A nanobody against a peptidase inhibitor of family I36

Our target is a family I36 peptidase inhibitor from Spongiactinospora rosea: MRSTMKRAGLVAAALVAGLLTFPGTPNAFGGDCTHFGSPGYAQVYTDTTYGGDCFEWLNGHYNAALPSYVRYKVSSLRSWASKPGETVFLHSNRDGLTFQVVAGEAWAAVPGWFNDKADFAG

The starting nanobody is this: QVQLQESGGGLVQPGGSLRLSCTASESINSFNAIGWYRQISGKERELVARIFIEIDDTDYSDSVKGRFTITRDNTKNTVYLQMNSLKRGDTAVYYCNAFLFNRGIATDIWGQGTQVTVSS

The predicted pose of the binder on its target:
């Protein structure tokens, strides 16, 4: 298992693996949470106070639906700015709601009007 | 301007089937989601089924799971809704919707709707 290197097997394949992924594979700029505290990342959680399942994305590079294991379950959010003035967006397309967060903010509980409603991040 | 054209609605008996089509005036891969909403008379418009394009995943309302199937044909810029085991409660105007979301700006593009009537 490669532990400290970016996936070197088919280095063009890190770029090409994104092209060769099977249907239903998440966007390459989002996935299970591993970038705790990393500038530019946002993380959503299925429980308040950063509990439960976690999904992360690189803000500004991910513009897609949340995967099913967090979709309609988001209760808290953390984010880390890579530069001043960044905005993190969550959206409920089902309900027509947008929750806007300044990157670097953390919400131990998302507002009640948005709790358990997010289906998109971007 | 993106346009959506629905077809395939009509009158059907309970237990019957219909297939709706929605053809977009441009590639459906340019959308973040595409699918179907319905408006039952006297009620608010509600989600039926949709495809999340980039992650290639589907979302169904609980009321249609197991009976309706959404699929797409990218070469025809078309999505289909196969509706099986139709019930009188499925009577509604069905609307195709394309959804775009970029940096907090949400845009919905709606078709004109097609009537589905489930009646004996």
């Amino acid at each position: 298992m490669r532990s400290t290197m970016k996936r070197a097997g088919l280095v063009a394949a890190a770029l090409v693996a994104g092209l060769l992924t099977f249907p239903g594979t998440p966007n390459a700029f989002g996935g299970d949470c591993t970038h705790f505290g990393s500038p530019g990342y946002a993380q959503v959680y299925t429980d308040t106070t950063y509990g439960g399942d976690c999904f992360e994305w690189l803000n500004g590079h991910y513009n897609a639906a949340l995967p099913s294991y967090v979709r309609y379950k988001v209760s808290s959010l953390r984010s880390w700015a890579s530069k001043p003035g960044e905005t993190v967006f969550l959206h409920s397309n089902r309900d027509g709601l947008t929750f806007q967060v300044v990157a670097g903010e953390a919400w131990a509980a998302v507002p009640g009007w948005f709790n358990d409603k997010a289906d998109f991040a971007g | 301007q993106v346009q959506l054209q629905e077809s395939g609605g009509g009158l059907v008996q309970p237990g019957g089937s219909l297939r709706l089509s929605c053809t977009a005036s441009e590639s459906i891969n340019s959308f973040n989601a595409i699918g179907w909403y319905r408006q039952i008379s006297g009620k608010e418009r509600e989600l039926v089924a949709r495809i999340f394009i980039e992650i290639d995943d589907t979302d169904y309302s609980d009321s249609v799971k197991g009976r309706f199937t959404i699929t797409r044909d990218n070469t025809k810029n078309t999505v289909y809704l196969q509706m099986n085991s139709l019930k009188r409660g499925d009577t509604a105007v069905y609307y195709c919707n394309a959804f775009l979301f970029n940096r907090g700006i949400a845009t919905d593009i709606w078709g004109q709707g097609t009537q589905v009537t489930v009646s004996s």

The site combines a target loop, Y62 to Y72, with strand residues F89, H91, D119 and F120 and the helical pair N93 and R94. The nanobody's CDR2 faces A65, R71 and Y72, its CDR3 faces H91 and N93, and all three CDRs meet F120. Numbering runs sequentially along each chain, with no antibody scheme. Every structure and outcome here is computed rather than measured, and may be mistaken. Each step alters the best design so far, which we call the parent.

We begin with F to L at position 52, in CDR2, and predicted affinity improves. Leucine touches the same target residues as phenylalanine, A65, R71 and F120, while the binder's R50 stops resting against the target's N93. Perhaps a smaller hydrophobic group fits this space more comfortably than a rigid ring. L52 is carried forward.

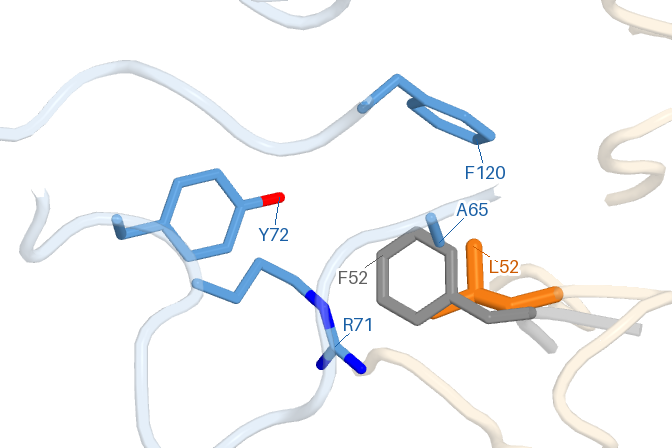
F to L at position 52 beside target A65, R71, Y72 and F120, with the old side chain gray, the new one orange and target residues blue. Here and below, any dashes link polar atoms that lie close in one sampled model; a bond that most other predictions lack is treated as absent in the text.

Next comes D to V at position 59, also in CDR2, which makes for a far worse binder in the model. The aspartate lies against the target's Y72 and hydrogen-bonds to it. Valine's side chain cannot make that bond, a plausible cause, although the variant cannot be placed reliably on the target. We keep the parent.

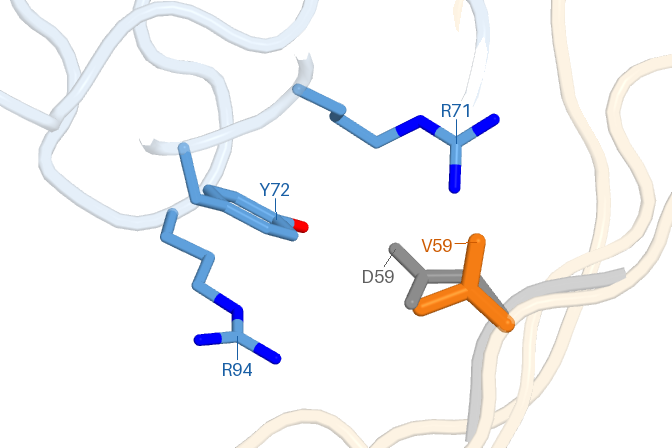
D to V at position 59, overlaid on the parent's pose, with target R71, Y72 and R94.

In CDR3, F to V at position 99 is predicted to strongly disfavor complex formation. The parent's ring spans the target's H91, N93 and F120. The variant has no trustworthy pose, but valine is probably too short to cover that surface. F99 stays.

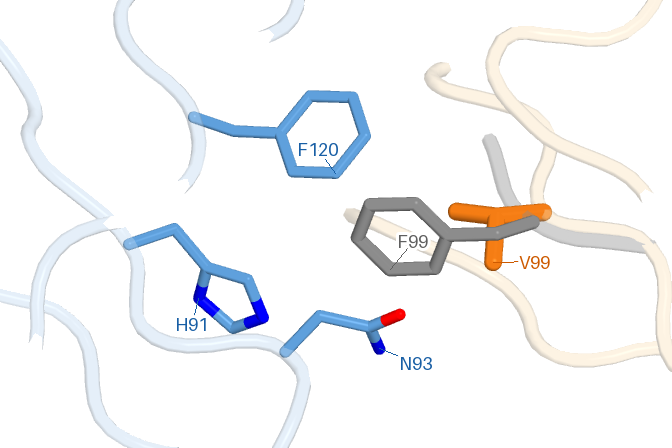
F to V at position 99, overlaid on the parent's pose, with target H91, N93 and F120.

With D to Y at position 59, computed binding worsens sharply. Again no dependable complex emerges. Tyrosine can hydrogen-bond, yet like valine it fails to stand in for aspartate, which suggests that the spot beside the target's Y72 suits a small, charged acceptor.

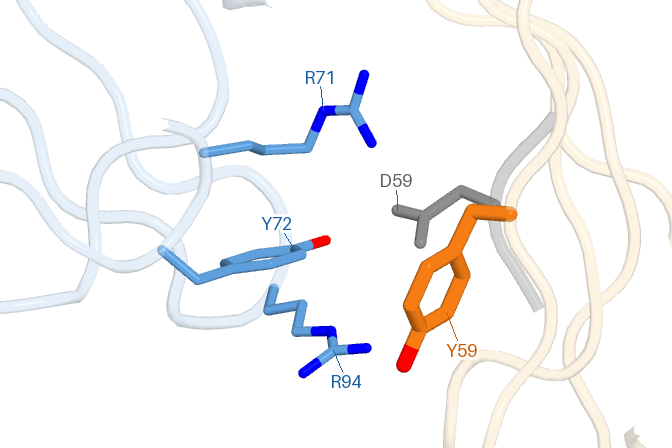
D to Y at position 59, overlaid on the parent's pose, with target R71, Y72 and R94.

Moving to CDR1, N to L at position 32 likely gives a much looser binder than the parent. The asparagine hydrogen-bonds to the backbone of the target's N63. Leucine is similar in size but nonpolar, so losing that bond may be why the model finds no convincing pose. N32 remains.

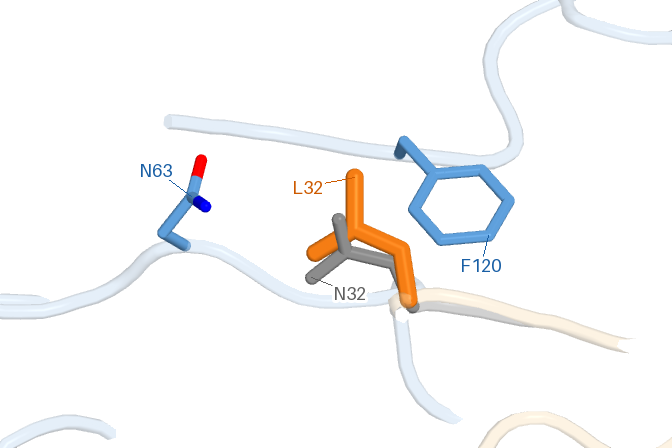
N to L at position 32, overlaid on the parent's pose, with target N63 and F120.

Now two CDR3 replacements come together, F to L at position 101 and R to G at position 103, and their predicted effect is favorable. F101 lies against the target's H91, F120 and A121, with a backbone hydrogen bond to N63. L101 gives up that bond and A121, keeps H91 and F120, and nestles against N63 and G122. Position 103 only grazes the target, before and after.

Elsewhere, the binder's D108 gains a hydrogen bond to the target's N93 as the binder's Y37 loses one, and the binder's F99 and A106 lose contact with H91. The loop seems to resettle, but we cannot credit either replacement alone. Both enter the parent.

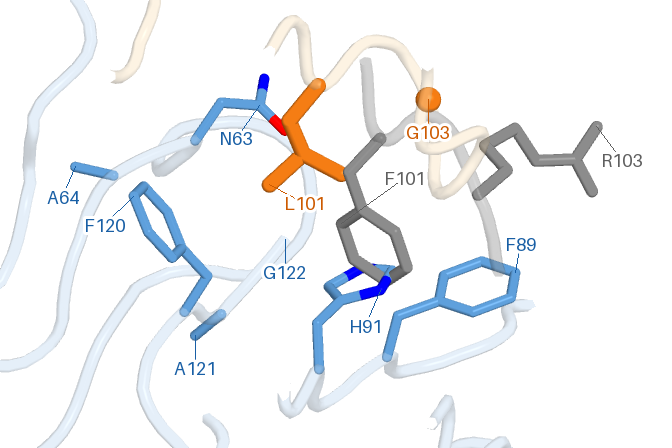
F to L at position 101 and R to G at position 103, with target N63, H91, F120, G122 and their neighbors.

After D to Y at position 57, in CDR2, predicted affinity is greatly reduced. The aspartate forms a salt bridge with the target's R71. Tyrosine removes the charge and adds bulk, and either could explain why the model cannot settle on a pose. We retain D57.

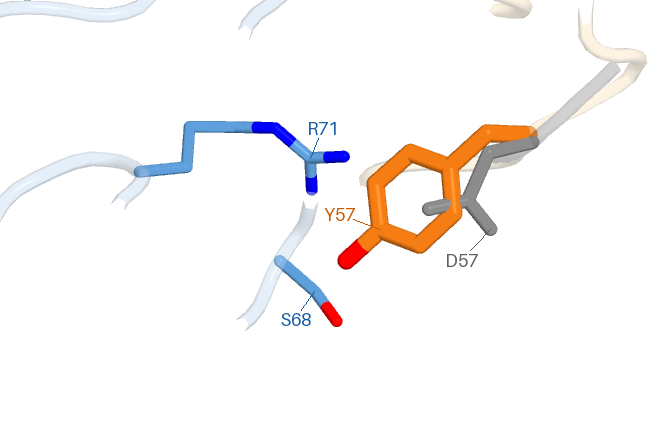
D to Y at position 57, overlaid on the parent's pose, with target S68 and R71.

L to M at position 52 makes for a far worse modelled binder. Methionine reaches the same A65, R71 and F120 on the target, so the contacts do not explain the drop. Its longer, more flexible chain may fill the space less well, and leucine stays.

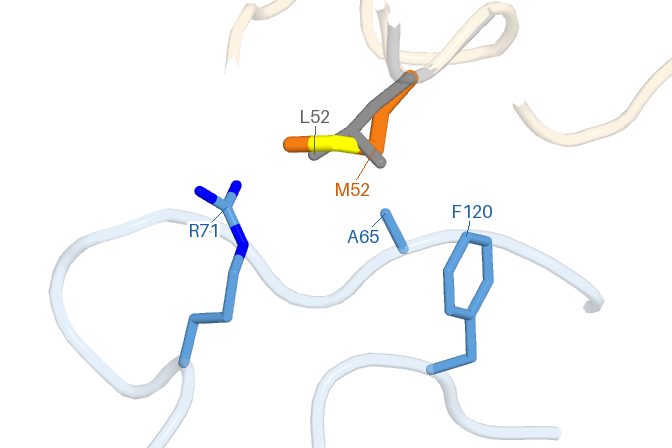
L to M at position 52, with target A65, R71 and F120.

Nearby in CDR2, I to V at position 55 seems, by prediction, to disfavor complex formation. Both side chains rest on the target's A65. Valine has one carbon fewer and presumably buries less surface there, so the parent stands.

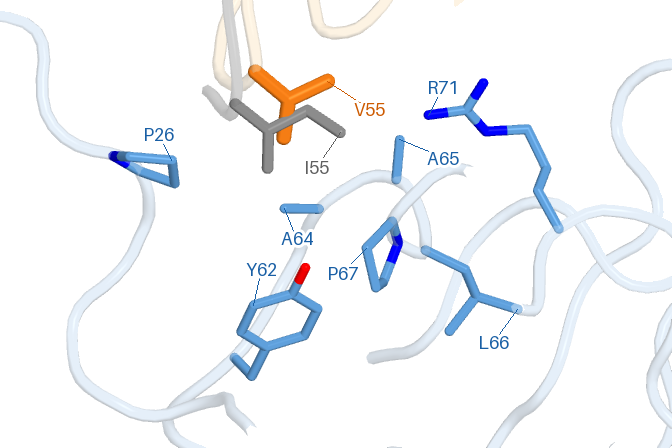
I to V at position 55, with target A64, A65, L66 and surrounding residues.

With D to N at position 108, in CDR3, computed binding improves. Both residues hydrogen-bond to the target's N93, while the binder's R50 loses its own bond to that residue. A neutral amide can donate as well as accept, and should cost less to strip of water than a carboxylate with no salt bridge to the target. That may be the advantage, and N108 joins the parent.

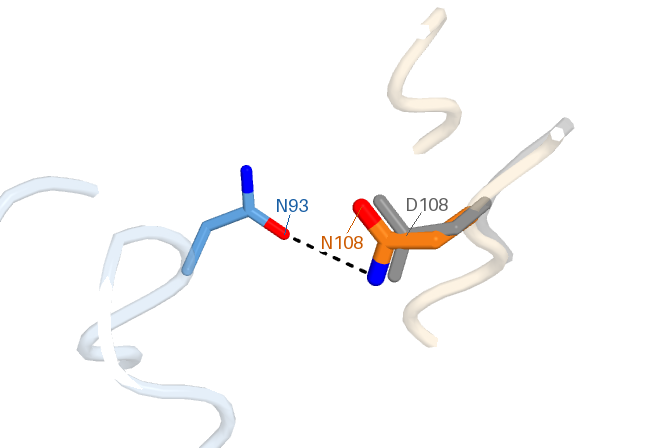
D to N at position 108, with target N93.

D to N at position 57 likely yields a much looser binder. Asparagine still hydrogen-bonds to the target's R71, but the salt bridge is gone. Since the shape hardly changes, charge appears to be what matters. The same chemical swap thus has opposite predicted effects facing a neutral asparagine and a positive arginine. D57 stays.

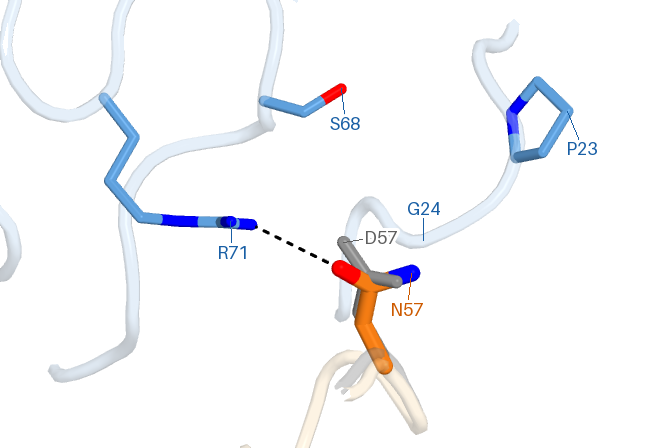
D to N at position 57, with target P23, G24, S68 and R71.

L to F at position 52 restores the original residue, and the predicted effect is strongly unfavorable. The ring meets the target's A65, R71 and F120, as leucine does. However, the binder's L101 loses the target's G122, and its N32 gains contact with F120. The ring may nudge the neighboring loops, which could matter more now that CDR3 has changed. We keep leucine.

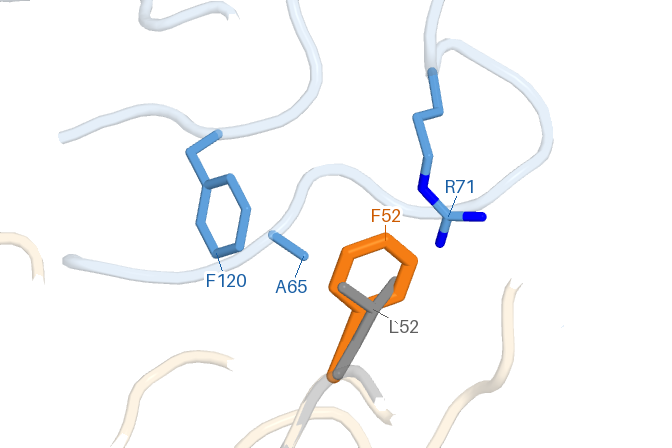
L to F at position 52, with target A65, R71 and F120.

After D to E at position 57 together with F to T at position 99, predicted affinity falls steeply. No reliable pose is available. Glutamate keeps the charge that pairs with the target's R71 but lengthens the reach, while threonine removes the ring lying against N93 and F120. The earlier valine result makes position 99 a suspect, but glutamate is never tested alone. Neither is kept.

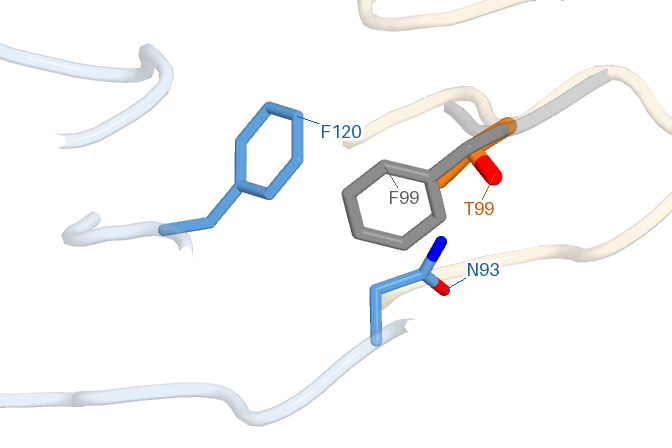
F to T at position 99, overlaid on the parent's pose, with target N93 and F120.

L to T at position 52 makes for a far worse binder in the model. Threonine holds on to the target's F120 but loses A65 and R71. The binder's E54 and I55 leave A64 and A65, and its D59 loses the bond to Y72. New contacts from the binder's Y37, R50 and F99 around N93 and H91 apparently do not compensate. A short, polar residue seems unable to keep CDR2 seated, and the parent is unchanged.

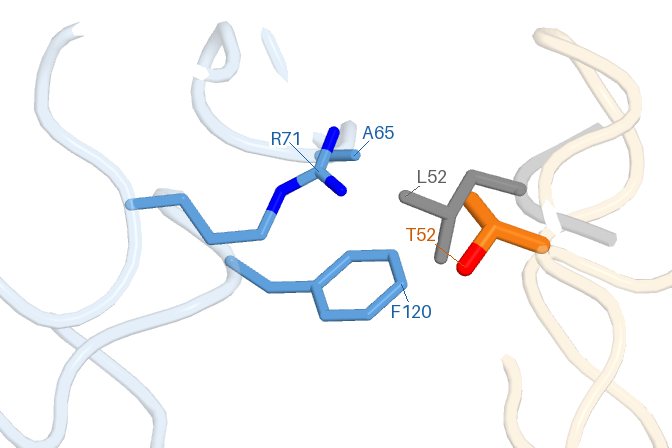
L to T at position 52, with target A65, R71 and F120.

Pairing D to E at position 56 with N to Y at position 108 is predicted to strongly disfavor complex formation. In CDR2, D56 has no consistent target contact, and E56 merely brushes the target's G24. Y108 leans on the target's N93 without the asparagine's hydrogen bond. The binder's R50 regains its bond to N93, and its N32 and A33 meet F120. The bond lost at 108 is a plausible cause, though the replacements cannot be separated. Both are dropped.

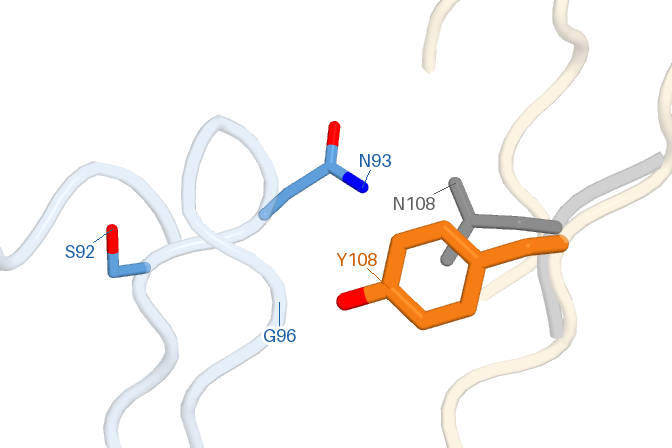
N to Y at position 108, with target S92, N93 and G96.

With D to I at position 57, computed binding worsens greatly. The salt bridge gives way to a glancing contact with the target's R71. The binder's L52 loses A65 and R71, and its E54 loses A64, while its N32 and A33 gain F120 and its Y37 bonds to the N93 backbone. Without the charge pair, CDR2 appears to slip. D57 is retained.

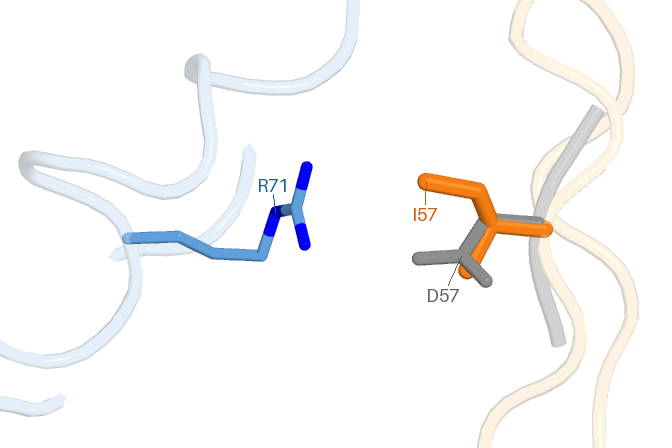
D to I at position 57, with the parent overlaid on the variant's pose, beside target R71.

The best design overall carries L52, L101, G103 and N108. It is predicted to bind far better than the start, with a confidently modelled interface, and its sequence is: QVQLQESGGGLVQPGGSLRLSCTASESINSFNAIGWYRQISGKERELVARILIEIDDTDYSDSVKGRFTITRDNTKNTVYLQMNSLKRGDTAVYYCNAFLLNGGIATNIWGQGTQVTVSS

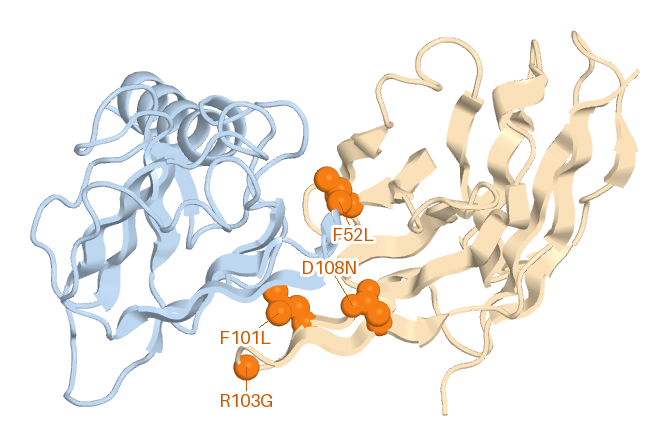
The final complex, with the target pale blue, the binder pale orange and side chains that differ from the start as orange spheres.

So what does this target want from a binder? Around its A65, H91 and F120, the predictions favor closely fitted hydrophobic side chains: leucine at binder position 52, isoleucine at 55 and phenylalanine at 99. Leucine at 101 is supported only together with glycine at 103.

Among polar contacts, they favor aspartate at 57 for the target's R71, aspartate at 59 for Y72, and asparagines at 32 and 108 for the N63 backbone and N93. The binder's R50 also pairs with the target's D119 and Y72, though it is never varied.

The predictions argue against removing the charge at 57 or 59, making 32 nonpolar, shrinking 55 or 99, and exchanging leucine at 52 for a ring, a longer chain or a short polar group.